# Shaping a nanobody for a DNA specificity domain

The target is a protein containing a type I restriction-modification DNA specificity domain. Its site is made mostly of loops, with some helical residues, and mixes aromatic, polar and charged side chains.

Target sequence: MRYLGECQNGINIGGEAFGSGSPFVSYGDVYKNDVLPAEVTGLVQSSPEDQQRYSIEYGDVFFTRTSETVDEIGFSATCLQELPNAVFAGFLIRFRPTGKSLTPGFSKYYFRNQGLRIFFNKEMNLVTRASLSQDLLKLLPVTLPPVVEQIKISDFLDRVTAEFASLLEQGIKAIDLLKERRSALISAAVTGKIDVRGWQPPANTQAPESVQEAV

Starting nanobody: EVQLQASGGGFVQPGGSLRLSCAASGSISSLDAVGWFRQAPGKEREFVSAIITVGRGFSYYADSVKGRFTISRDNSKNTVYLQMNSLRAEDTATYYCAPTGGPGSSGSSDYWGQGTQVTVSS

This is the structural model for those sequences.
Amino acid sequence: MRYLGECQNGINIGGEAFGSGSPFVSYGDVYKNDVLPAEVTGLVQSSPEDQQRYSIEYGDVFFTRTSETVDEIGFSATCLQELPNAVFAGFLIRFRPTGKSLTPGFSKYYFRNQGLRIFFNKEMNLVTRASLSQDLLKLLPVTLPPVVEQIKISDFLDRVTAEFASLLEQGIKAIDLLKERRSALISAAVTGKIDVRGWQPPANTQAPESVQEAV
Amino acid sequence: EVQLQASGGGFVQPGGSLRLSCAASGSISSLDAVGWFRQAPGKEREFVSAIITVGRGFSYYADSVKGRFTISRDNSKNTVYLQMNSLRAEDTATYYCAPTGGPGSSGSSDYWGQGTQVTVSS
């Protein structure tokens, strides 16, 4: 990782600087997401000099420095959209690639993969450090396929993850519809809108349909 | 726009203990981190401790307070605590709690809200 780019700790800022000013990439924005949100909700009073030093650019990768558990140290989010005039939290490390050997579309999958969790767990347990340092992050062994292969891998993963996301959305909608139907049936039975006195558990045979008069 | 209010200060002899509270007007989990800062008369404001309130969390301490102070949170009470043990005269200051974006101090120049006074004296 040392030869692929530069690392920078974020801005240490607190108090009434929060709540107004320029965009602020928070610890939570990186913890919760593998791609930085297109719009961050955090705002902080930052100077033009801060915005230059702690900038967010396309292809930047942000890492969480700390957690109470080693398994949450080094969570990453990749910047795929510009955030002009933004700064990022001092609880984060920005990795800025300096060559063309790493594509941002590949970075969002690569730095979130479970193989890297093994490295962080091992290195953080072998040292008495409370947090991820820039020096430790630079020691991360990174094996990159050629850029053409990176693009093929990221295109494949984009397709597969979109298919999974679509299936999950459909599943959630189906669960919500079943919950609504269950609630409606309970309400109808309890209020007498449907007659359940002749109902029996499902069997191998088709049950007769009940005809009810409108009430 | 969660508001934070510090309390629990007082007078204590050297070697004594105090527990400060930082009560939030809403959910502290909506803040990424809460920090404790202090300012002694004639000195600049300094970082004391911070706790990340997202995920498993993490606690930071200034070197001058490590081993003596413990920061914690209670999400059900929307409160962050600073347990101060083995207090020394140099711990005398007004203590503030505020949102923070990093483990060091670079806070607002103008206003930090209401603090709580801690006085350690024989």

All structures and outcomes here are computed from models of the interface rather than measured. Numbering runs sequentially along each chain instead of following an antibody scheme. Each mutant is made from and compared with the incumbent, the best design so far. Changed residues always belong to the binder, and the partners they touch to the target.

## 1. Gly57Lys/Phe58Arg

In CDR2, Gly57 shares a backbone hydrogen bond with target Glu68, and Phe58 rests against Thr66, Ser67, Glu68 and Ala130. Does Gly57Lys/Phe58Arg raise binding?

It doesn't; predicted binding is flat, and the starting design stays. Arg58 hydrogen-bonds to target Tyr27 and the backbones of Arg65 and Glu72, but Lys57 finds no steady partner and binder Arg56 loses contacts. Gains and losses may cancel.

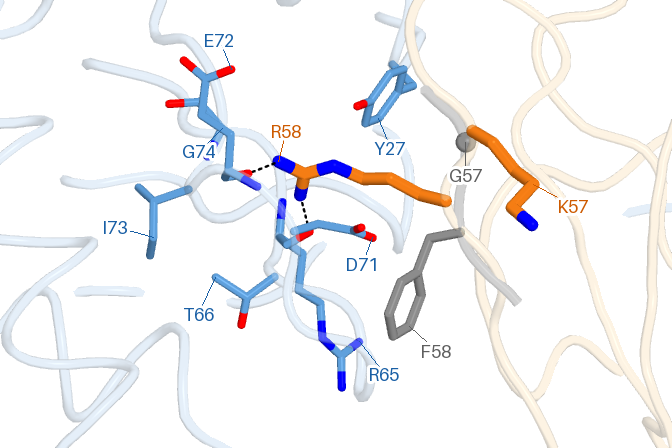
Gly57Lys/Phe58Arg near target Tyr27, Arg65 and Glu72, with old side chains gray, new ones orange and target residues blue. Each close-up shows one of several predicted models, with close polar atoms joined by dashes; the description keeps to bonds found in a majority of the models.

## 2. Asp32Asn/Gly101Asn

Asp32 in CDR1 hydrogen-bonds to target Ser26 and Gly28, while Gly101 in CDR3 pairs backbones with Ile13 and Gly90. Is Asp32Asn/Gly101Asn a gain or a loss?

A predicted loss. Asn101 adds hydrogen bonds and touches target Phe18 and Phe24, while Asn32 loses the bond to Ser26. The contacts alone don't explain the decline.

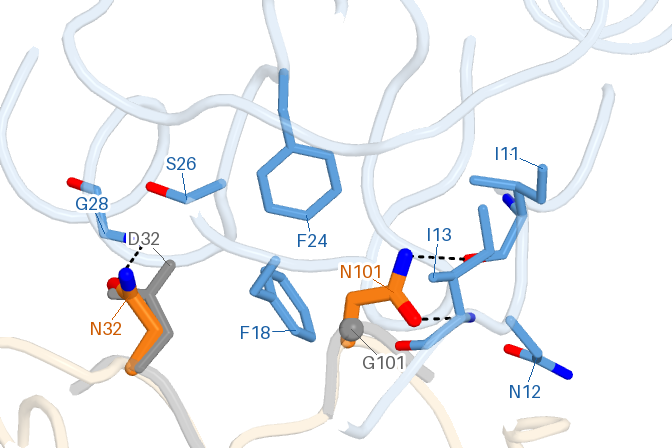
Asp32Asn/Gly101Asn with target Ile13, Phe18, Phe24 and Ser26.

## 3. Gly104Phe/Ser108Gln

In CDR3, Gly104 has no steady partner and Ser108 only grazes target Glu16. What's the verdict on Gly104Phe/Ser108Gln?

Predicted binding hardly moves, so the incumbent stays. Phe104 just brushes target Asn12 and Gln108 makes no lasting contact, so neither seems to engage the site.

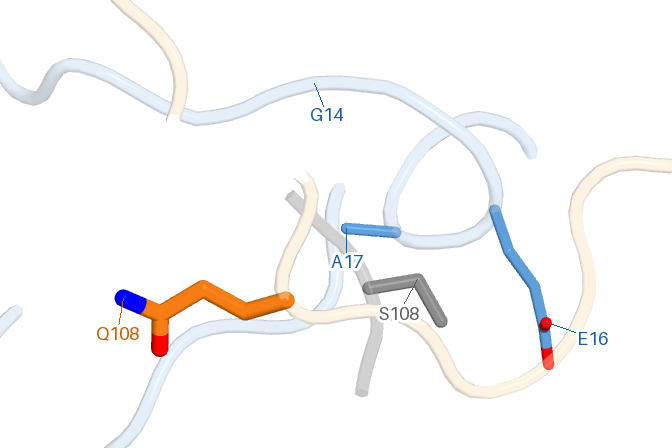
Ser108Gln with target Gly14, Glu16 and Ala17.

## 4. Phe58Tyr/Pro103Phe

Phe58 lies along target Thr66 to Glu68 and Ala130, and Pro103 in CDR3 meets Phe91. Would Phe58Tyr/Pro103Phe leave binding unaffected?

No, predicted binding rises, and this mutant becomes the incumbent. Tyr58 keeps those contacts except Glu68. Phe103 spreads over target Arg65, Thr66, Gly90 and Phe91, and its backbone hydrogen-bonds to Asn12. The larger ring plausibly buries more surface, though neither change is tested alone.

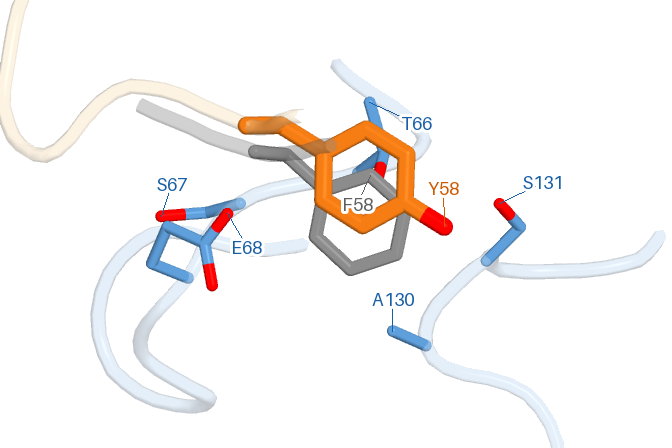
Phe58Tyr with target Thr66, Ser67, Glu68 and Ala130.

## 5. Gly55Tyr/Gly101Tyr

Gly55 in CDR2 skims target Tyr31 and Glu72, and Gly101 pairs backbones with Ile13 and Gly90. Does Gly55Tyr/Gly101Tyr give better affinity than the incumbent has?

Yes, predicted affinity improves, and both changes carry forward. The binder shifts, with Tyr55 against target Tyr31 and Tyr101 against Phe18 and Phe24, still bonded to Gly90. Binder Ser106 gains a hydrogen bond to target Gly14, while binder Asp32 loses contacts. Packing between aromatic rings may outweigh the lost bonds.

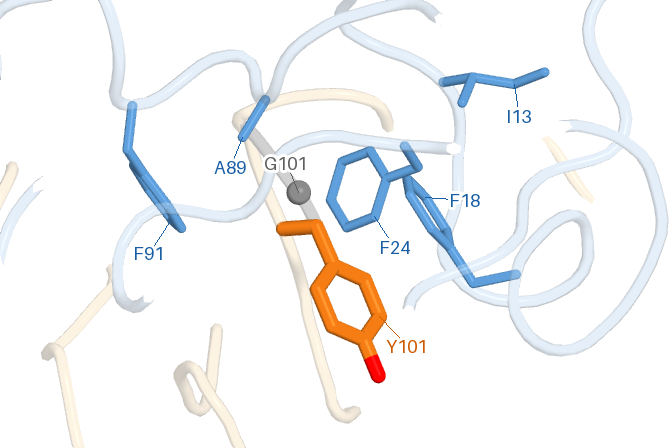
Gly101Tyr with target Ile13, Phe18, Phe24 and Phe91.

## 6. Gly57Tyr/Phe103Lys

Gly57 now lacks a steady partner, while Phe103 touches target Asn12, Arg65 and Phe91. Does Gly57Tyr/Phe103Lys make the binder stickier?

No, it is predicted to be far less sticky, with no reliable bound arrangement. Swapping a ring for a positive charge near target Arg65 could be costly, but Tyr57 may also contribute.

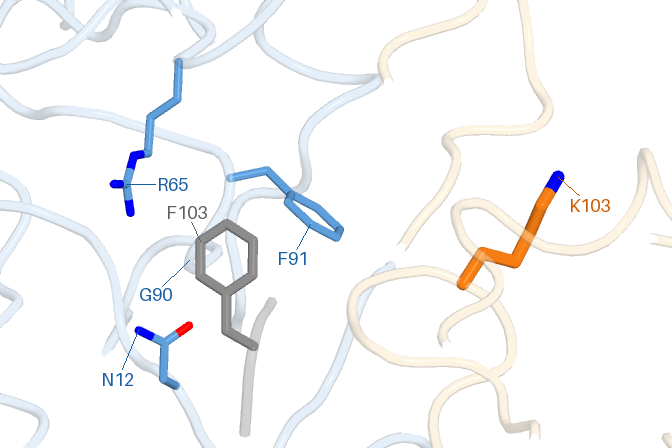
Phe103Lys laid onto the incumbent's pose, with target Asn12, Arg65 and Phe91.

## 7. Tyr58Gln/Ser108Thr

Tyr58 rests against target Thr66 and Ser67, and Ser108 now hydrogen-bonds to Glu16 through both backbone and side chain. Does Tyr58Gln/Ser108Thr raise binding?

It does in the prediction, making this the incumbent. Gln58 hydrogen-bonds to target Tyr27 and the backbones of Arg65 and Ser67. Thr108 keeps the Glu16 bonds and adds packing, and binder Tyr55 reaches target Gly28 and Lys32. The amide probably suits the exposed backbone, while threonine adds a methyl without sacrificing the hydroxyl.

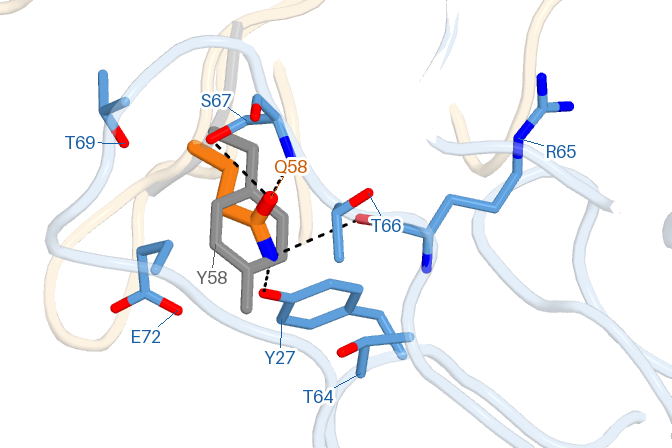
Tyr58Gln with target Tyr27, Arg65, Ser67 and Glu72.

## 8. Ile52Val/Gln58Leu

Ile52 in CDR2 touches target Tyr27 and Phe91, and Gln58 bonds to Tyr27, Arg65 and Ser67. Is Ile52Val/Gln58Leu a gain or a loss?

A loss, as modelled. The shorter Val52 misses target Phe91, and Leu58 leans on Thr66 and Ser67 without glutamine's hydrogen bonds. Either difference could account for it.

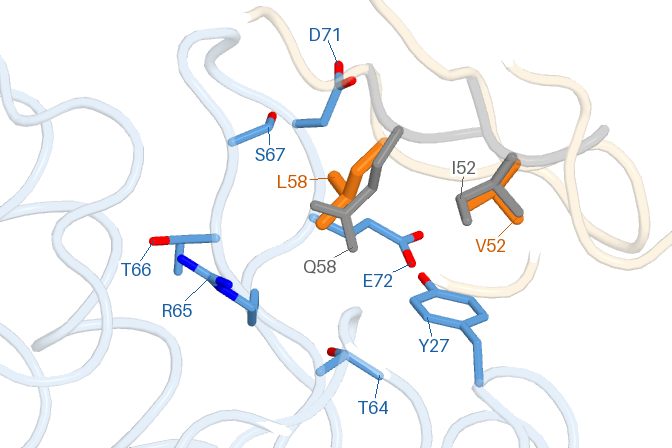
Ile52Val/Gln58Leu with target Tyr27, Arg65, Thr66 and Ser67.

## 9. Thr108Lys/Tyr111Lys

In CDR3, Thr108 bonds to target Glu16, and Tyr111 covers Gly15 and Glu16. What's the verdict on Thr108Lys/Tyr111Lys?

Unfavorable, with much weaker predicted binding. Lys108 keeps only the backbone bond, Lys111 scarcely reaches target Glu16, and binder Ser106 loses its bond to Gly14. Neither lysine forms a salt bridge, so opposite charge seems a poor substitute for close fit.

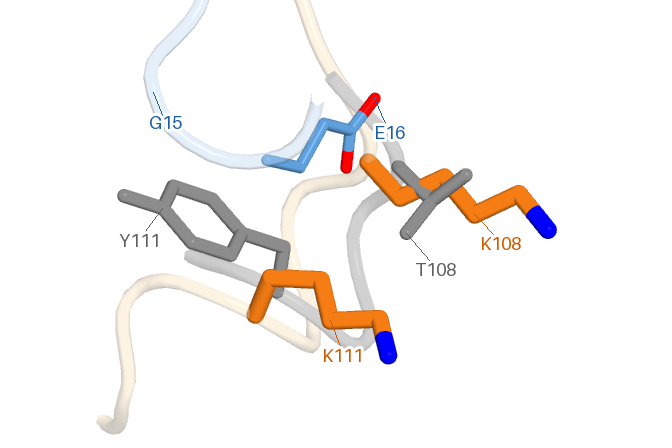
Thr108Lys/Tyr111Lys with target Gly15 and Glu16.

## 10. Ala50Ile/Phe103Thr

Ala50 in CDR2 touches target Phe91, as does Phe103, which also meets Asn12 and Arg65. Would Ala50Ile/Phe103Thr leave binding unaffected?

No, predicted binding drops sharply, and the binder cannot be placed with confidence. Isoleucine may crowd target Phe91, while threonine may be too small to cover it.

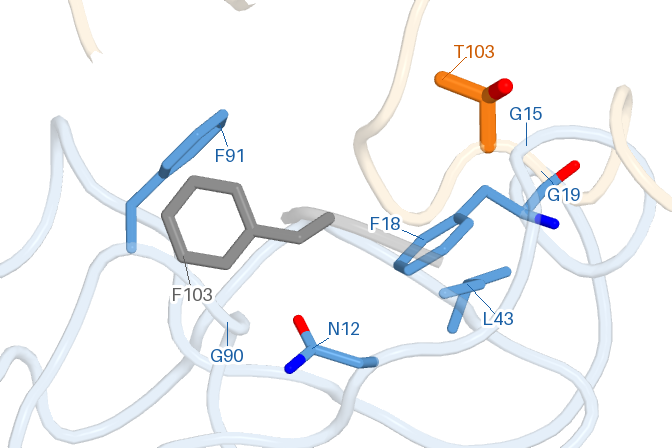
Phe103Thr laid onto the incumbent's pose, with target Asn12, Gly90 and Phe91.

## 11. Thr100Arg/Gly107Asn

In CDR3, Thr100 sits against target Phe91 and Gly107 grazes Glu16. Does Thr100Arg/Gly107Asn improve on the incumbent's affinity?

No, predicted affinity is far poorer. With no dependable complex to inspect, the cause is uncertain: arginine may not fit beside target Phe91, or the loop may need its glycine.

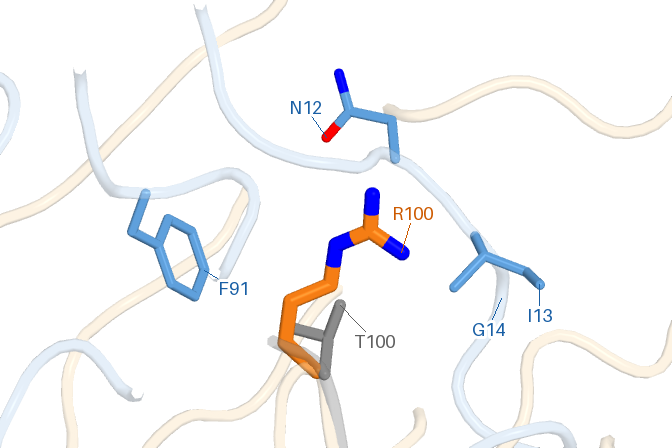
Thr100Arg laid onto the incumbent's pose, with target Asn12, Ile13 and Phe91.

## 12. Asp32Gly/Gly104Asp

Asp32 now only brushes target Ser26, and Gly104 skims Asn12, Ile13 and Gly14. Does Asp32Gly/Gly104Asp make the binder stickier?

No, it is far less sticky in the prediction, and its placement is uncertain. Such light contacts don't explain this, though adding or removing glycine can alter a loop's shape.

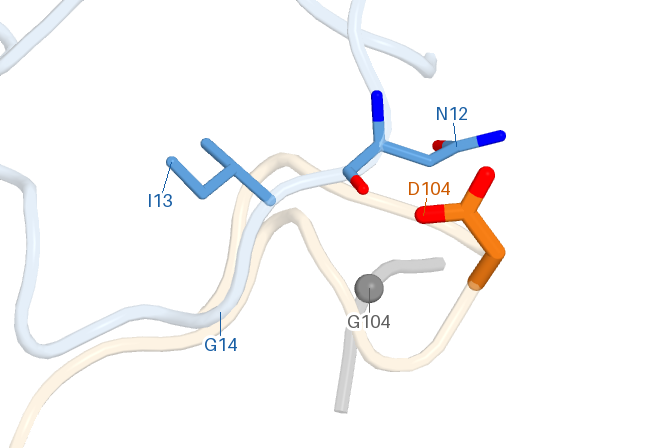
Gly104Asp laid onto the incumbent's pose, with target Asn12, Ile13 and Gly14.

## 13. Gly102Leu/Gly107Phe

In CDR3, Gly102 lightly touches target Asn12, Gly90 and Phe91, and Gly107 grazes Glu16. Does Gly102Leu/Gly107Phe raise binding?

It doesn't; it greatly lowers predicted binding and leaves no trustworthy pose. These glycines may permit turns or close approaches that bulky side chains prevent.

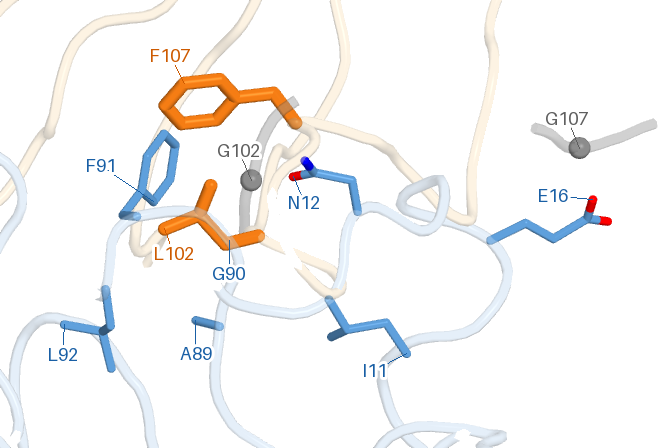
Gly102Leu/Gly107Phe laid onto the incumbent's pose, with target Asn12, Glu16, Gly90 and Phe91.

## 14. Tyr101Ser/Thr108Ser

Tyr101 lies against target Phe18 and Phe24, and Thr108 holds Glu16. Is Tyr101Ser/Thr108Ser a gain or a loss?

A large predicted loss. Ser101 still touches both rings and gains hydrogen bonds to the target backbone. However, Ser108 lets go of Glu16, and binder Ser106 and Tyr111 lose contacts with target Gly14 and Gly15. CDR3 may be settling back toward its arrangement before mutant 5.

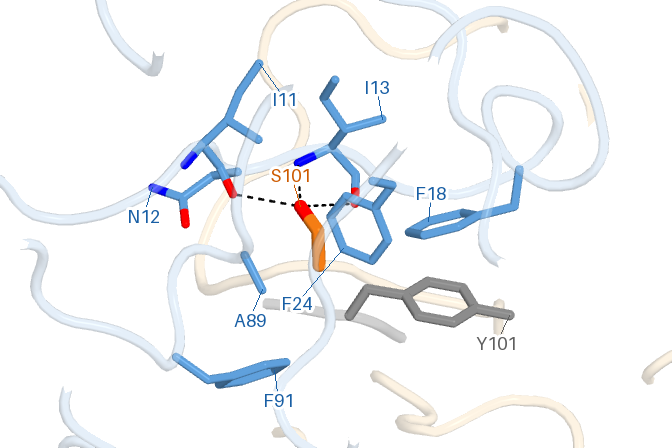
Tyr101Ser with target Ile13, Phe18, Phe24 and Ala89.

## 15. Gly104Asp/Thr108Arg

Gly104 skims target Asn12 to Gly14, and Thr108 bonds to and presses against Glu16. What's the verdict on Gly104Asp/Thr108Arg?

Unfavorable, with far weaker computed binding. Asp104 gains contacts along that stretch and Arg108 forms a salt bridge with Glu16, although binder Ser106 loses its bond to Gly14. The contacts don't explain so large a fall; loop strain or buried charge might.

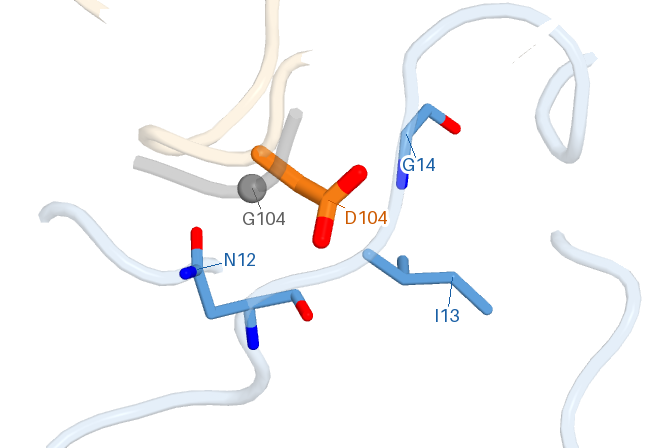
Gly104Asp with target Asn12, Ile13 and Gly14.

## 16. Ile52Ser/Gly102Trp

Ile52 spans target Tyr27 and Phe91, and Gly102 brushes Asn12, Gly90 and Phe91. Would Ile52Ser/Gly102Trp leave binding unaffected?

No, predicted binding falls steeply, and no convincing complex emerges. Serine probably gives up nonpolar packing, and tryptophan may lack room.

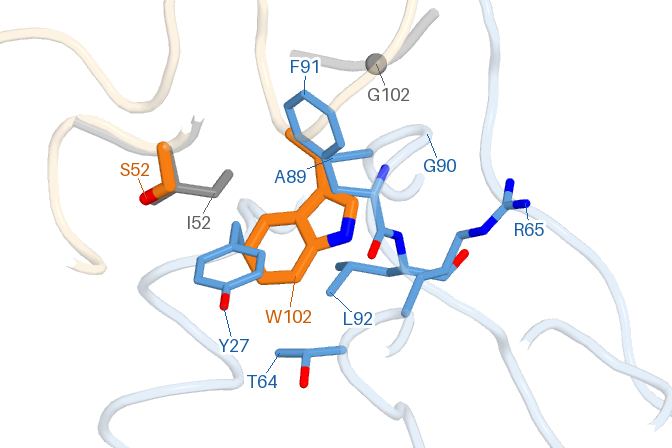
Ile52Ser/Gly102Trp laid onto the incumbent's pose, with target Tyr27, Gly90 and Phe91.

## 17. Asp32Tyr/Ser106Pro

Asp32 grazes target Ser26, and Ser106 in CDR3 hydrogen-bonds to the Gly14 backbone. Does Asp32Tyr/Ser106Pro give better affinity than the incumbent has?

No, expected affinity is much poorer, and the bound position is unresolved. Proline removes a hydroxyl and restricts the backbone, while tyrosine adds bulk; either could be responsible.

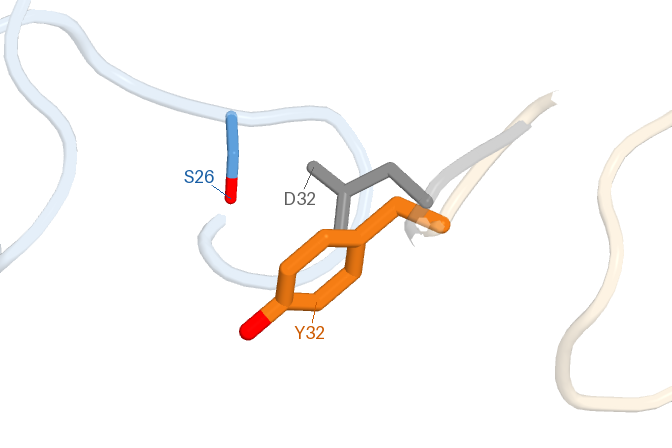
Asp32Tyr laid onto the incumbent's pose, with target Ser26.

## 18. Arg56Met/Gly102Phe

Arg56 in CDR2 forms salt bridges with target Asp71 and Glu72, and Gly102 skims Asn12, Gly90 and Phe91. Does Arg56Met/Gly102Phe make the binder stickier?

No, it is modelled as far less sticky, without a reliable pose. Methionine cannot form salt bridges. Every bulky replacement of Gly102 also fares badly, which suggests crowding, though each comes with a second change.

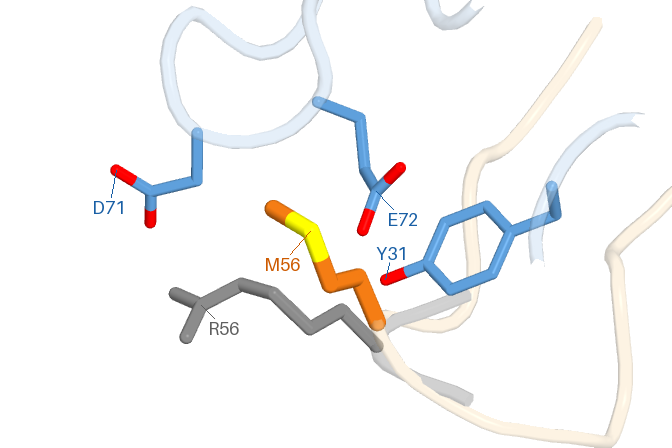
Arg56Met laid onto the incumbent's pose, with target Tyr31, Asp71 and Glu72.

## What this target wants

The best design is mutant 7, predicted to bind far better than the start. It accumulates Gly55Tyr/Phe58Gln/Gly101Tyr/Pro103Phe/Ser108Thr.

Final sequence: EVQLQASGGGFVQPGGSLRLSCAASGSISSLDAVGWFRQAPGKEREFVSAIITVYRGQSYYADSVKGRFTISRDNSKNTVYLQMNSLRAEDTATYYCAPTYGFGSSGTSDYWGQGTQVTVSS

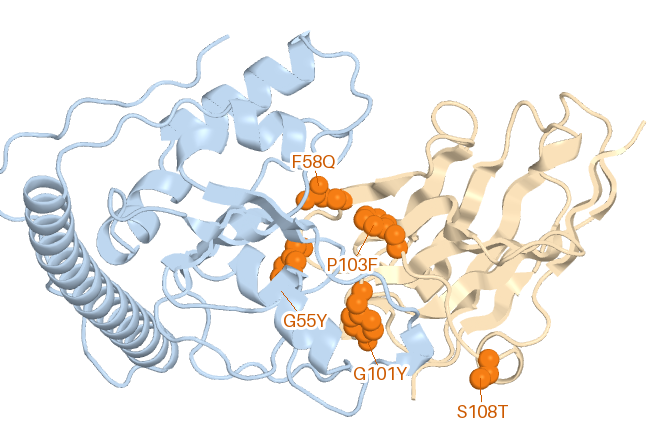
The whole final complex, with the target pale blue, the binder pale orange and side chains that differ from the start as orange spheres.

The predictions favor aromatic rings against the target's own: binder Tyr55 on Tyr31, Tyr101 on Phe18 and Phe24, and Phe103 on Phe91. Binder Ala33, Ala50, Ile52, Tyr60 and Thr100 complete the packing around target Phe91.

At the polar patches, they favor binder Gln58 bonding to target Tyr27 and nearby backbone, and a positive Arg56 facing Asp71 and Glu72. Along target Gly14 to Glu16, they favor the small hydroxyl side chains of binder Ser106 and Thr108, backed by Tyr111.

They disfavor bulk at binder Gly102 and Gly107, aspartate at 104, long positive side chains at 100, 103, 108 and 111, and trimming Ile52. Because the changes come in pairs, these preferences are inferences. Extra hydrogen bonds or a new salt bridge do not ensure better predicted binding; the favored design combines aromatic packing with polar contacts that CDR3 appears able to reach comfortably.